The target is an archaeal protein of the glyoxalase/bleomycin resistance protein/dioxygenase superfamily. Its site consisted of β-strands and their connecting loops, with a mixture of aromatic, aliphatic and charged side chains.

Target sequence: MGLFYTSIRARDLKKSVDFYTKRMGMKVVERWSPVPGEKIVNLLSKDTGQRLRIMWYSKECEWYEPYKKGSEMDHLVFDVDDARKEYDRLVKNGAKAATKLFERPGMAMGFVKDPDGIWVGVRSEEGRKKK

The starting design was a helical minibinder of 90 residues: DLSKLSEEEILELVKKYGSEKQLEFFELVIKEGGKDRLEKAFEHQEKNYLEFLEEEGIDEDEEYIIKRIIDRVVRSVLYYELYQFYKKYR

All structures and outcomes described here were predicted by a model, and none was checked by experiment.

The first mutant, R72K+L82A, was about as likely to bind as the starting design, by the model. In the binder's fourth helix, K72 lost the arginine's hydrogen bond to the backbone of target R31 and its packing on W32, while A82 kept target F102 but no longer reached M109. Both losses were apparently tolerable.

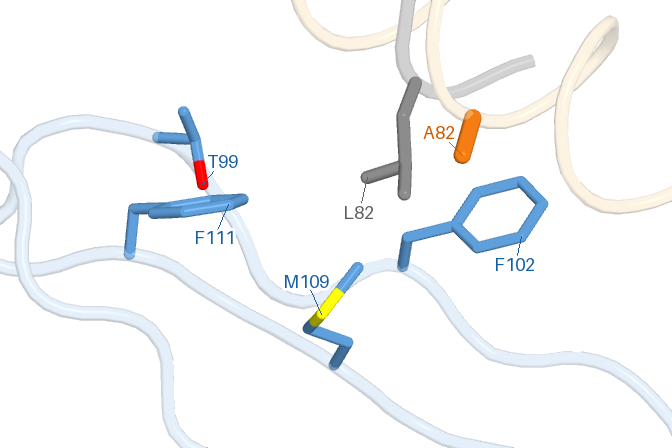
L82A near target T99, F102, M109 and F111, with the old side chain in gray, the new one in orange and target residues in blue. Only one of the repeated predictions is pictured each time, with dashes for its possible hydrogen bonds; some don't hold up in repeat predictions, and the text doesn't count them.

S76A+L82F also left the predicted chance of binding about where it was. Alanine replaced the serine's hydrogen bond to the backbone of target P34 with nonpolar packing, and F82 exchanged target M109 for F111. Position 82 thus seemed to accept hydrophobic side chains of quite different sizes.

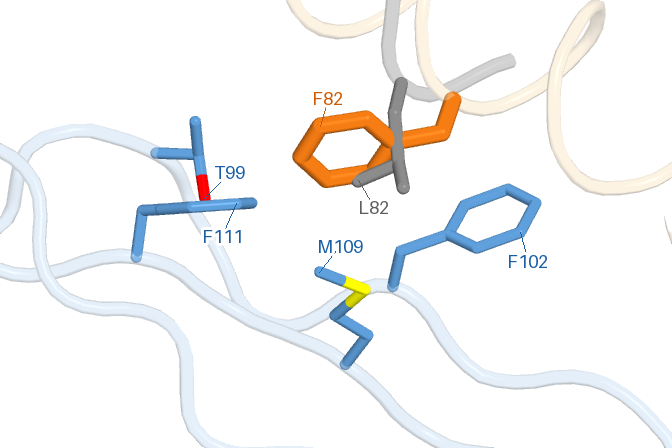
L82F beside target T99, F102, M109 and F111.

Q45D+Y83T+K87E was less likely to bind, by the model, which could not place it reliably on the target. Binder Q45 had hydrogen-bonded to the backbone of target S33 and P34, Y83 had lain against target W63, and K87 had paired with target E62. Putting an acid opposite that glutamate may have hurt, but the blame could not be apportioned.

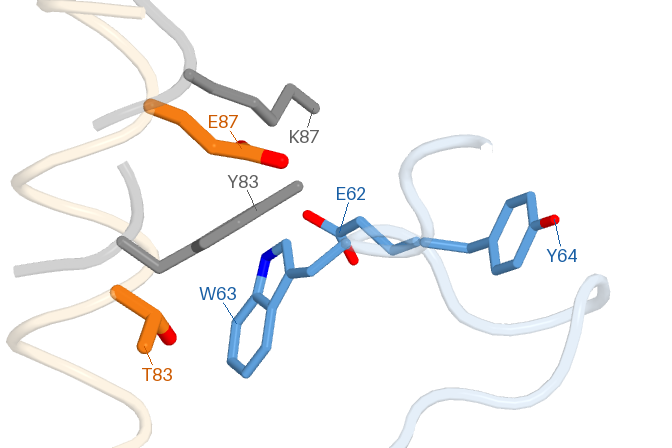
Y83T and K87E with target E62, W63 and Y64.

With V74M+Q84L+F85M, the model saw no real change. M85, in the binder's terminal loop, covered target T99, K100 and F102 as the phenylalanine had. M74 lost the valine's contact with target M107, and L84 gave up only a glancing one with target E62 and W63.

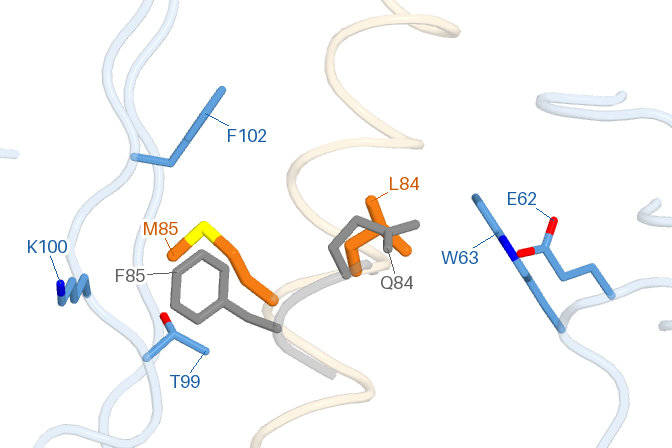
F85M and Q84L with target E62, W63, T99, K100 and F102.

L78F+Y79K+Y83H was more likely to bind, by the model, and became the current lead. Where binder L78 had met only target M107, the phenylalanine spread across F102, R104, M107, A108 and M109. K79 left target I40 but stayed on P34, reached W63 and formed a salt bridge with E38. H83 still packed on target W63, without the tyrosine's hydrogen bond. Fuller hydrophobic coverage and the new charge pair plausibly both helped.

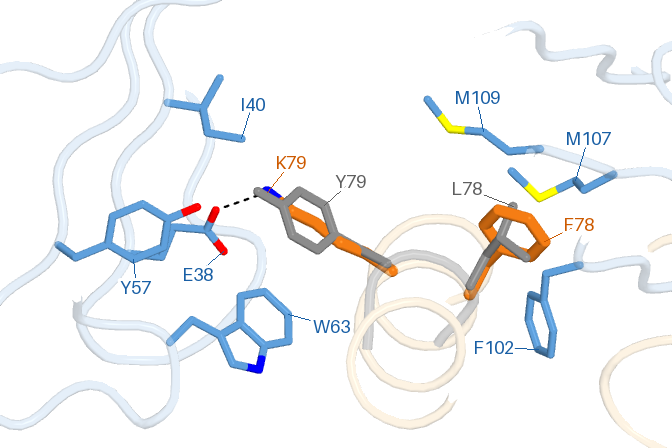
Y79K and L78F among target E38, I40, Y57, W63, F102, M107 and M109.

The model rated L28A+E81D level with this lead. A28, in the binder's second helix, lost target R104 but retained P105. D81, though shorter than glutamate, preserved both the salt bridge to target R104 and the packing on F102.

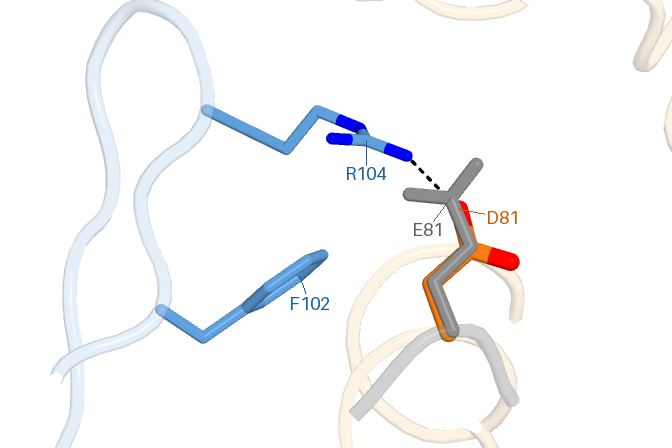
E81D next to target F102 and R104.

Nor did K21L+V74G+Q84N shift the predicted likelihood of binding. Binder L21 moved from target P105 toward E126 while keeping G106, and N84 dropped a hydrogen bond to target E62. Valine at 74 had only grazed target M107 in this lead, so glycine had little to lose.

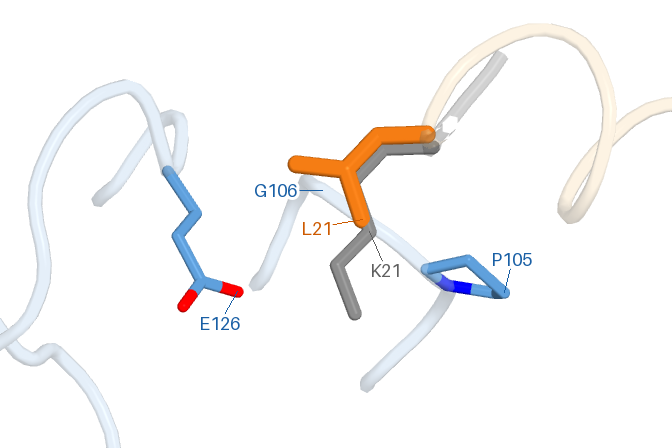
K21L with target P105, G106 and E126.

R72M+V74M+Y89W was another draw in the model. Binder M72 surrendered a salt bridge to target E30 and the hydrogen bond to the R31 backbone, M74 settled against target M107, and W89 left target K100 to brush T99. The added packing may have offset the polar losses.

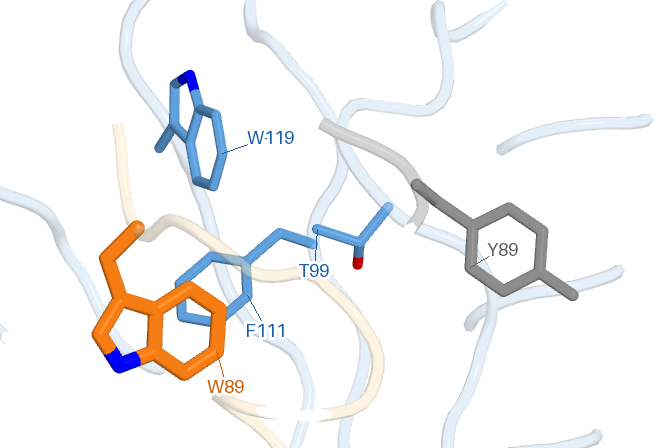
Y89W near target T99, F111 and W119, with the old binder laid onto the new pose.

By the model, F52I+S76A+Y86F was more likely to bind, and it took over as the current lead. I52, in the binder's third helix, made less contact with target R31 than the phenylalanine had, A76 packed on target P34 as the serine had, and F86 traded target W119 for F111 while keeping T99. Removing hydroxyls beside nonpolar surfaces may have helped, but the contacts offered no clear explanation.

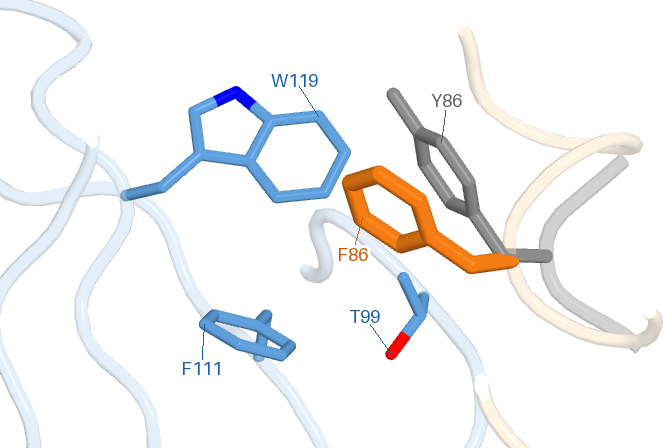
Y86F with target T99, F111 and W119.

Q45H+R72Y+R90N lowered the modelled chance of binding. Binder H45 kept the hydrogen bond to the backbone of target P34 but lost that to S33, and N90 forfeited a salt bridge with target E65. Y72 gained a hydrogen bond to target E30 and packing on W32, evidently too little to compensate.

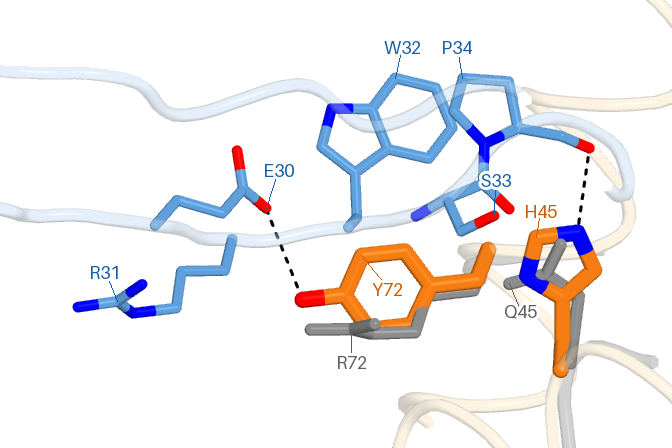
Q45H and R72Y along target E30, R31, W32, S33 and P34.

K21V+N48D+F85K came out more likely to bind, by the model, and was carried forward. Binder V21 retained only target P105, and K85 only target F102. D48 kept the hydrogen bond to the backbone of target S33 and added packing there, while binder K88 came to rest on target W119. With contacts both lost and gained, the source of the improvement was uncertain.

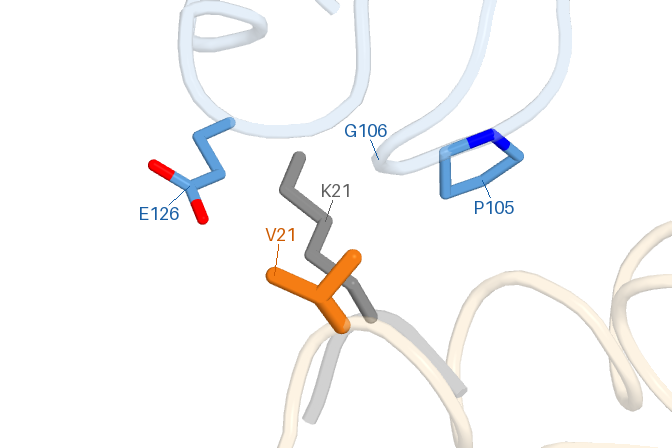
K21V beside target P105, G106 and E126.

The model judged E32Q+H44Q+L82E less likely to bind than the current lead. Binder Q32 reduced a salt bridge with target R104 to a hydrogen bond. Q44 kept only target P36, losing the histidine's hydrogen bonds to S33 and its packing on S33 and V35. E82 lost target M109 and put a charge against F102, probably a poor match where alanine and phenylalanine had been tolerated.

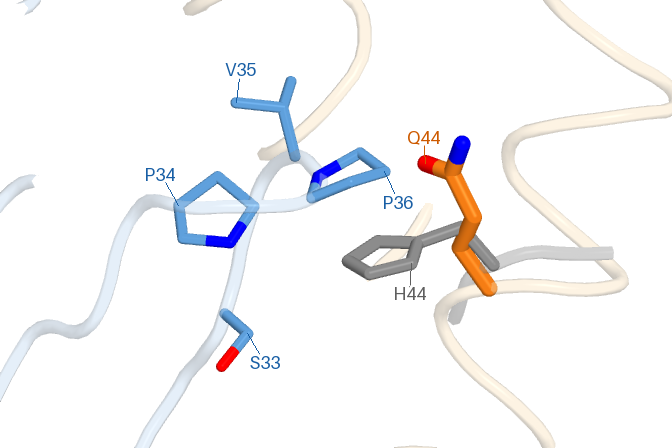
H44Q with target S33, P34, V35 and P36.

E32R+D48I+F86I likewise fell behind in predicted likelihood of binding. Binder R32 faced target R104 with a like charge, and I48 could not hydrogen-bond to the backbone of target S33. I86 added packing on target W119, which apparently did not repay these polar costs.

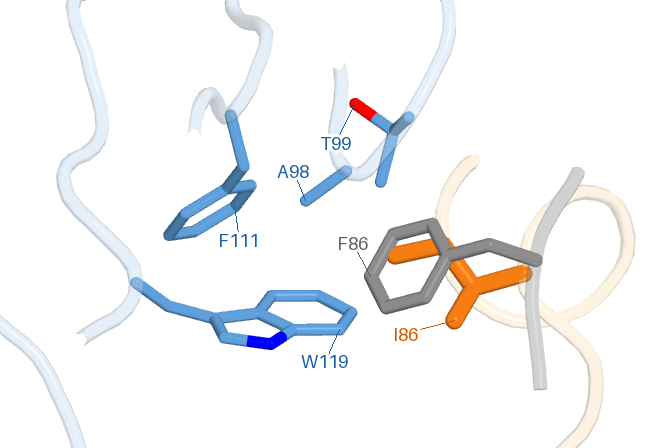
F86I near target A98, T99, F111 and W119.

E56G+R75F+A76Y was far less likely to bind, by the model. Binder G56 abolished a salt bridge to target R31, and F75 lost one to target E30, although it packed on W32, P34 and M107. Y76 lay on target V35 and P36 instead of P34, suggesting that the ring did not fit the alanine's space.

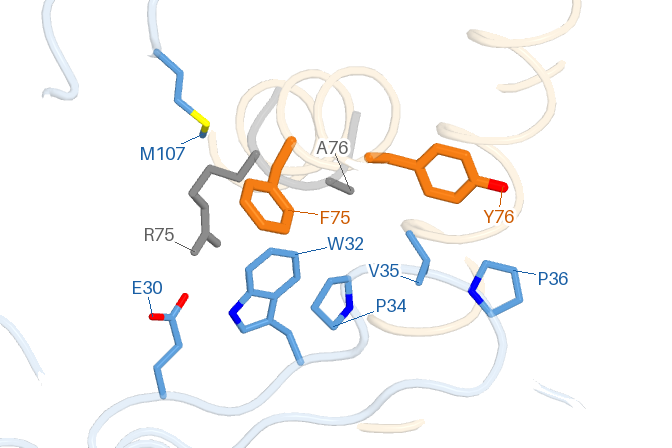
R75F and A76Y with target E30, W32, P34, V35, P36 and M107.

For I52S+E56W+K85L, the model again made binding less likely. Binder S52 let go of target R31, and W56 packed on that arginine without balancing its charge. Since L85 touched target F102 just as the lysine had, the changes around R31 were the likelier cause.

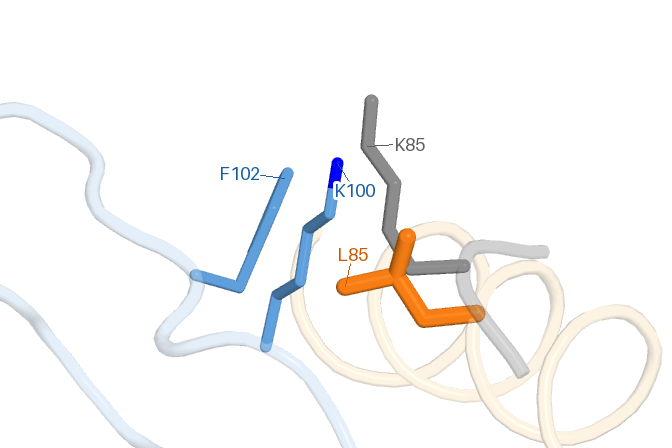
K85L with target K100 and F102.

E55D+E56R+A76L brought a large drop in the modelled chance of binding. Binder positions 55 and 56 both lost their salt bridges to target R31, and R56 set a positive charge beside it. L76 still packed on target P34, so any cost of its bulk could not be separated from the charge reversal.

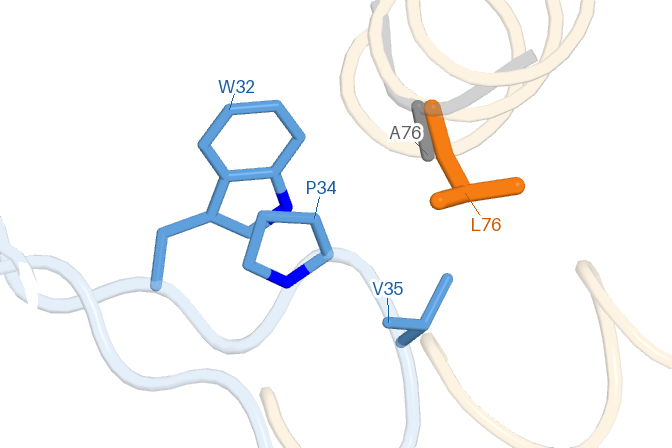
A76L against target W32, P34 and V35.

E56D+Q84R was more likely to bind, by the model, and became the current lead. Binder D56 maintained the salt bridge to target R31 with a shorter, less flexible side chain, while position 84 merely exchanged a faint contact with target E62 for one with W63. An unfavorable approach between binder D71 and target E125 also disappeared, though the reason for the gain remained unclear.

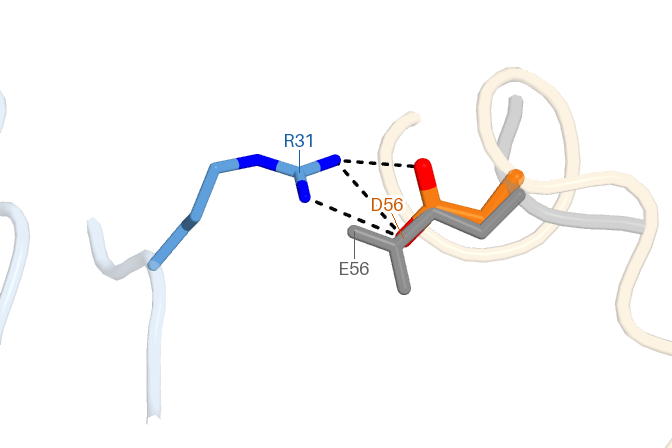
E56D opposite target R31.

The model found F25L+E32V+Y89F less likely to bind. Binder L25 kept target R104 and added P105, but V32 lost the salt bridge to R104. In this lead, binder Y89 had hydrogen-bonded to target E38 and packed on E38, Y57 and W63; without the hydroxyl, F89 left that group and only skimmed target W119.

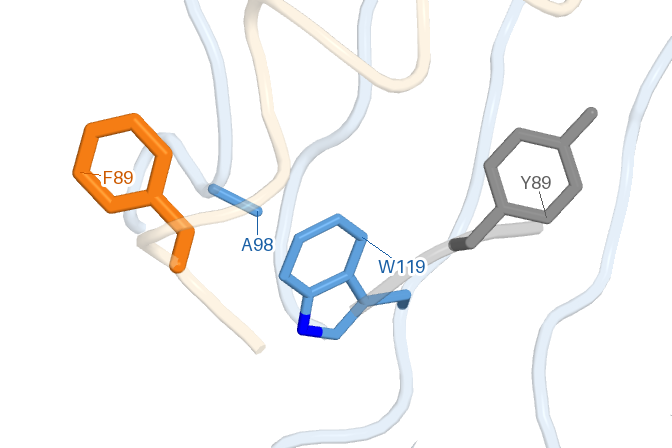
Y89F near target A98 and W119, with the old binder laid onto the new pose.

E32S+K85Q was about as likely to bind as the current lead, by the model, and was not retained. Binder S32 lost the salt bridge to target R104, while Q85 removed a positive charge near target K100. The effects may have cancelled, or the bridge may have mattered less than the earlier substitutions at 32 suggested.

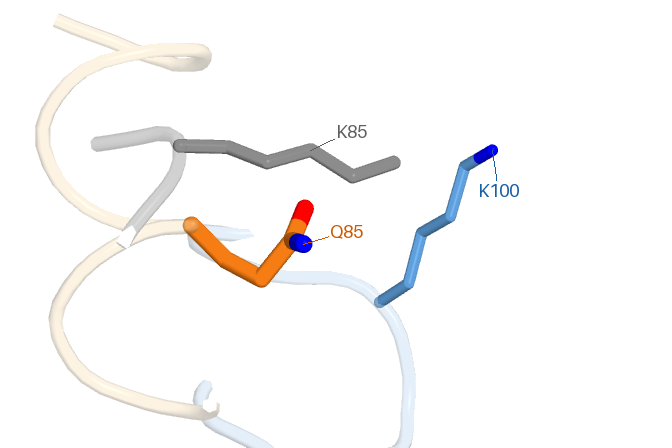
K85Q near target K100.

The best design was therefore the lead reached with E56D+Q84R. It carried K21V+N48D+F52I+E56D+S76A+L78F+Y79K+Y83H+Q84R+F85K+Y86F, had a confidently predicted interface and was far more likely to bind than the starting design, by the model.

Final sequence: DLSKLSEEEILELVKKYGSEVQLEFFELVIKEGGKDRLEKAFEHQEKDYLEILEEDGIDEDEEYIIKRIIDRVVRAVFKYELHRKFKKYR

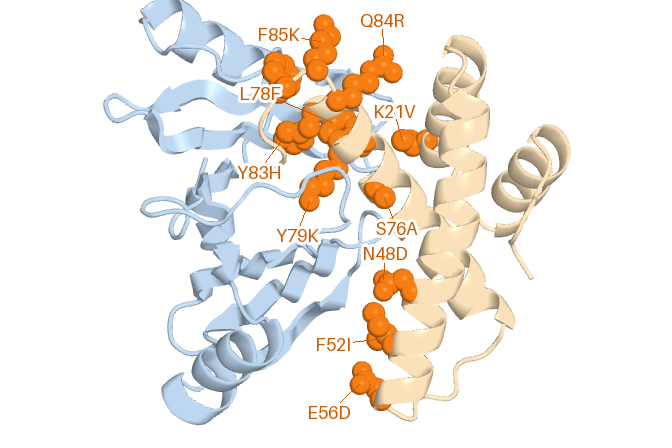
The final complex, with the target in pale blue, the binder in pale orange and side chains that differ from the start as orange spheres.

Because substitutions always came in groups, the preferences of this target are inferences. The predictions favored a binder with an aromatic ring at 78 and a nonpolar side chain at 82, covering the target surface around F102, M107 and M109. They favored H44, Q45 and an aspartate or asparagine at 48 to hydrogen-bond to the target's S33–P34 loop, and a small residue at 76 against P34. Complementary charges surrounded these contacts: binder acids at 55 and 56 for target R31, an acid at 81 and less critically at 32 for target R104, R75 for target E30, and K79 for target E38, which binder Y89 also engaged in the final pose. Binder positions 21, 74, 84 and 85 were permissive. The changes to avoid, by the model, were losing the acid at 56, placing arginine opposite target R31 or R104, stripping hydrogen bonds from the S33 loop, and probably adding charge at 82 or bulk at 76.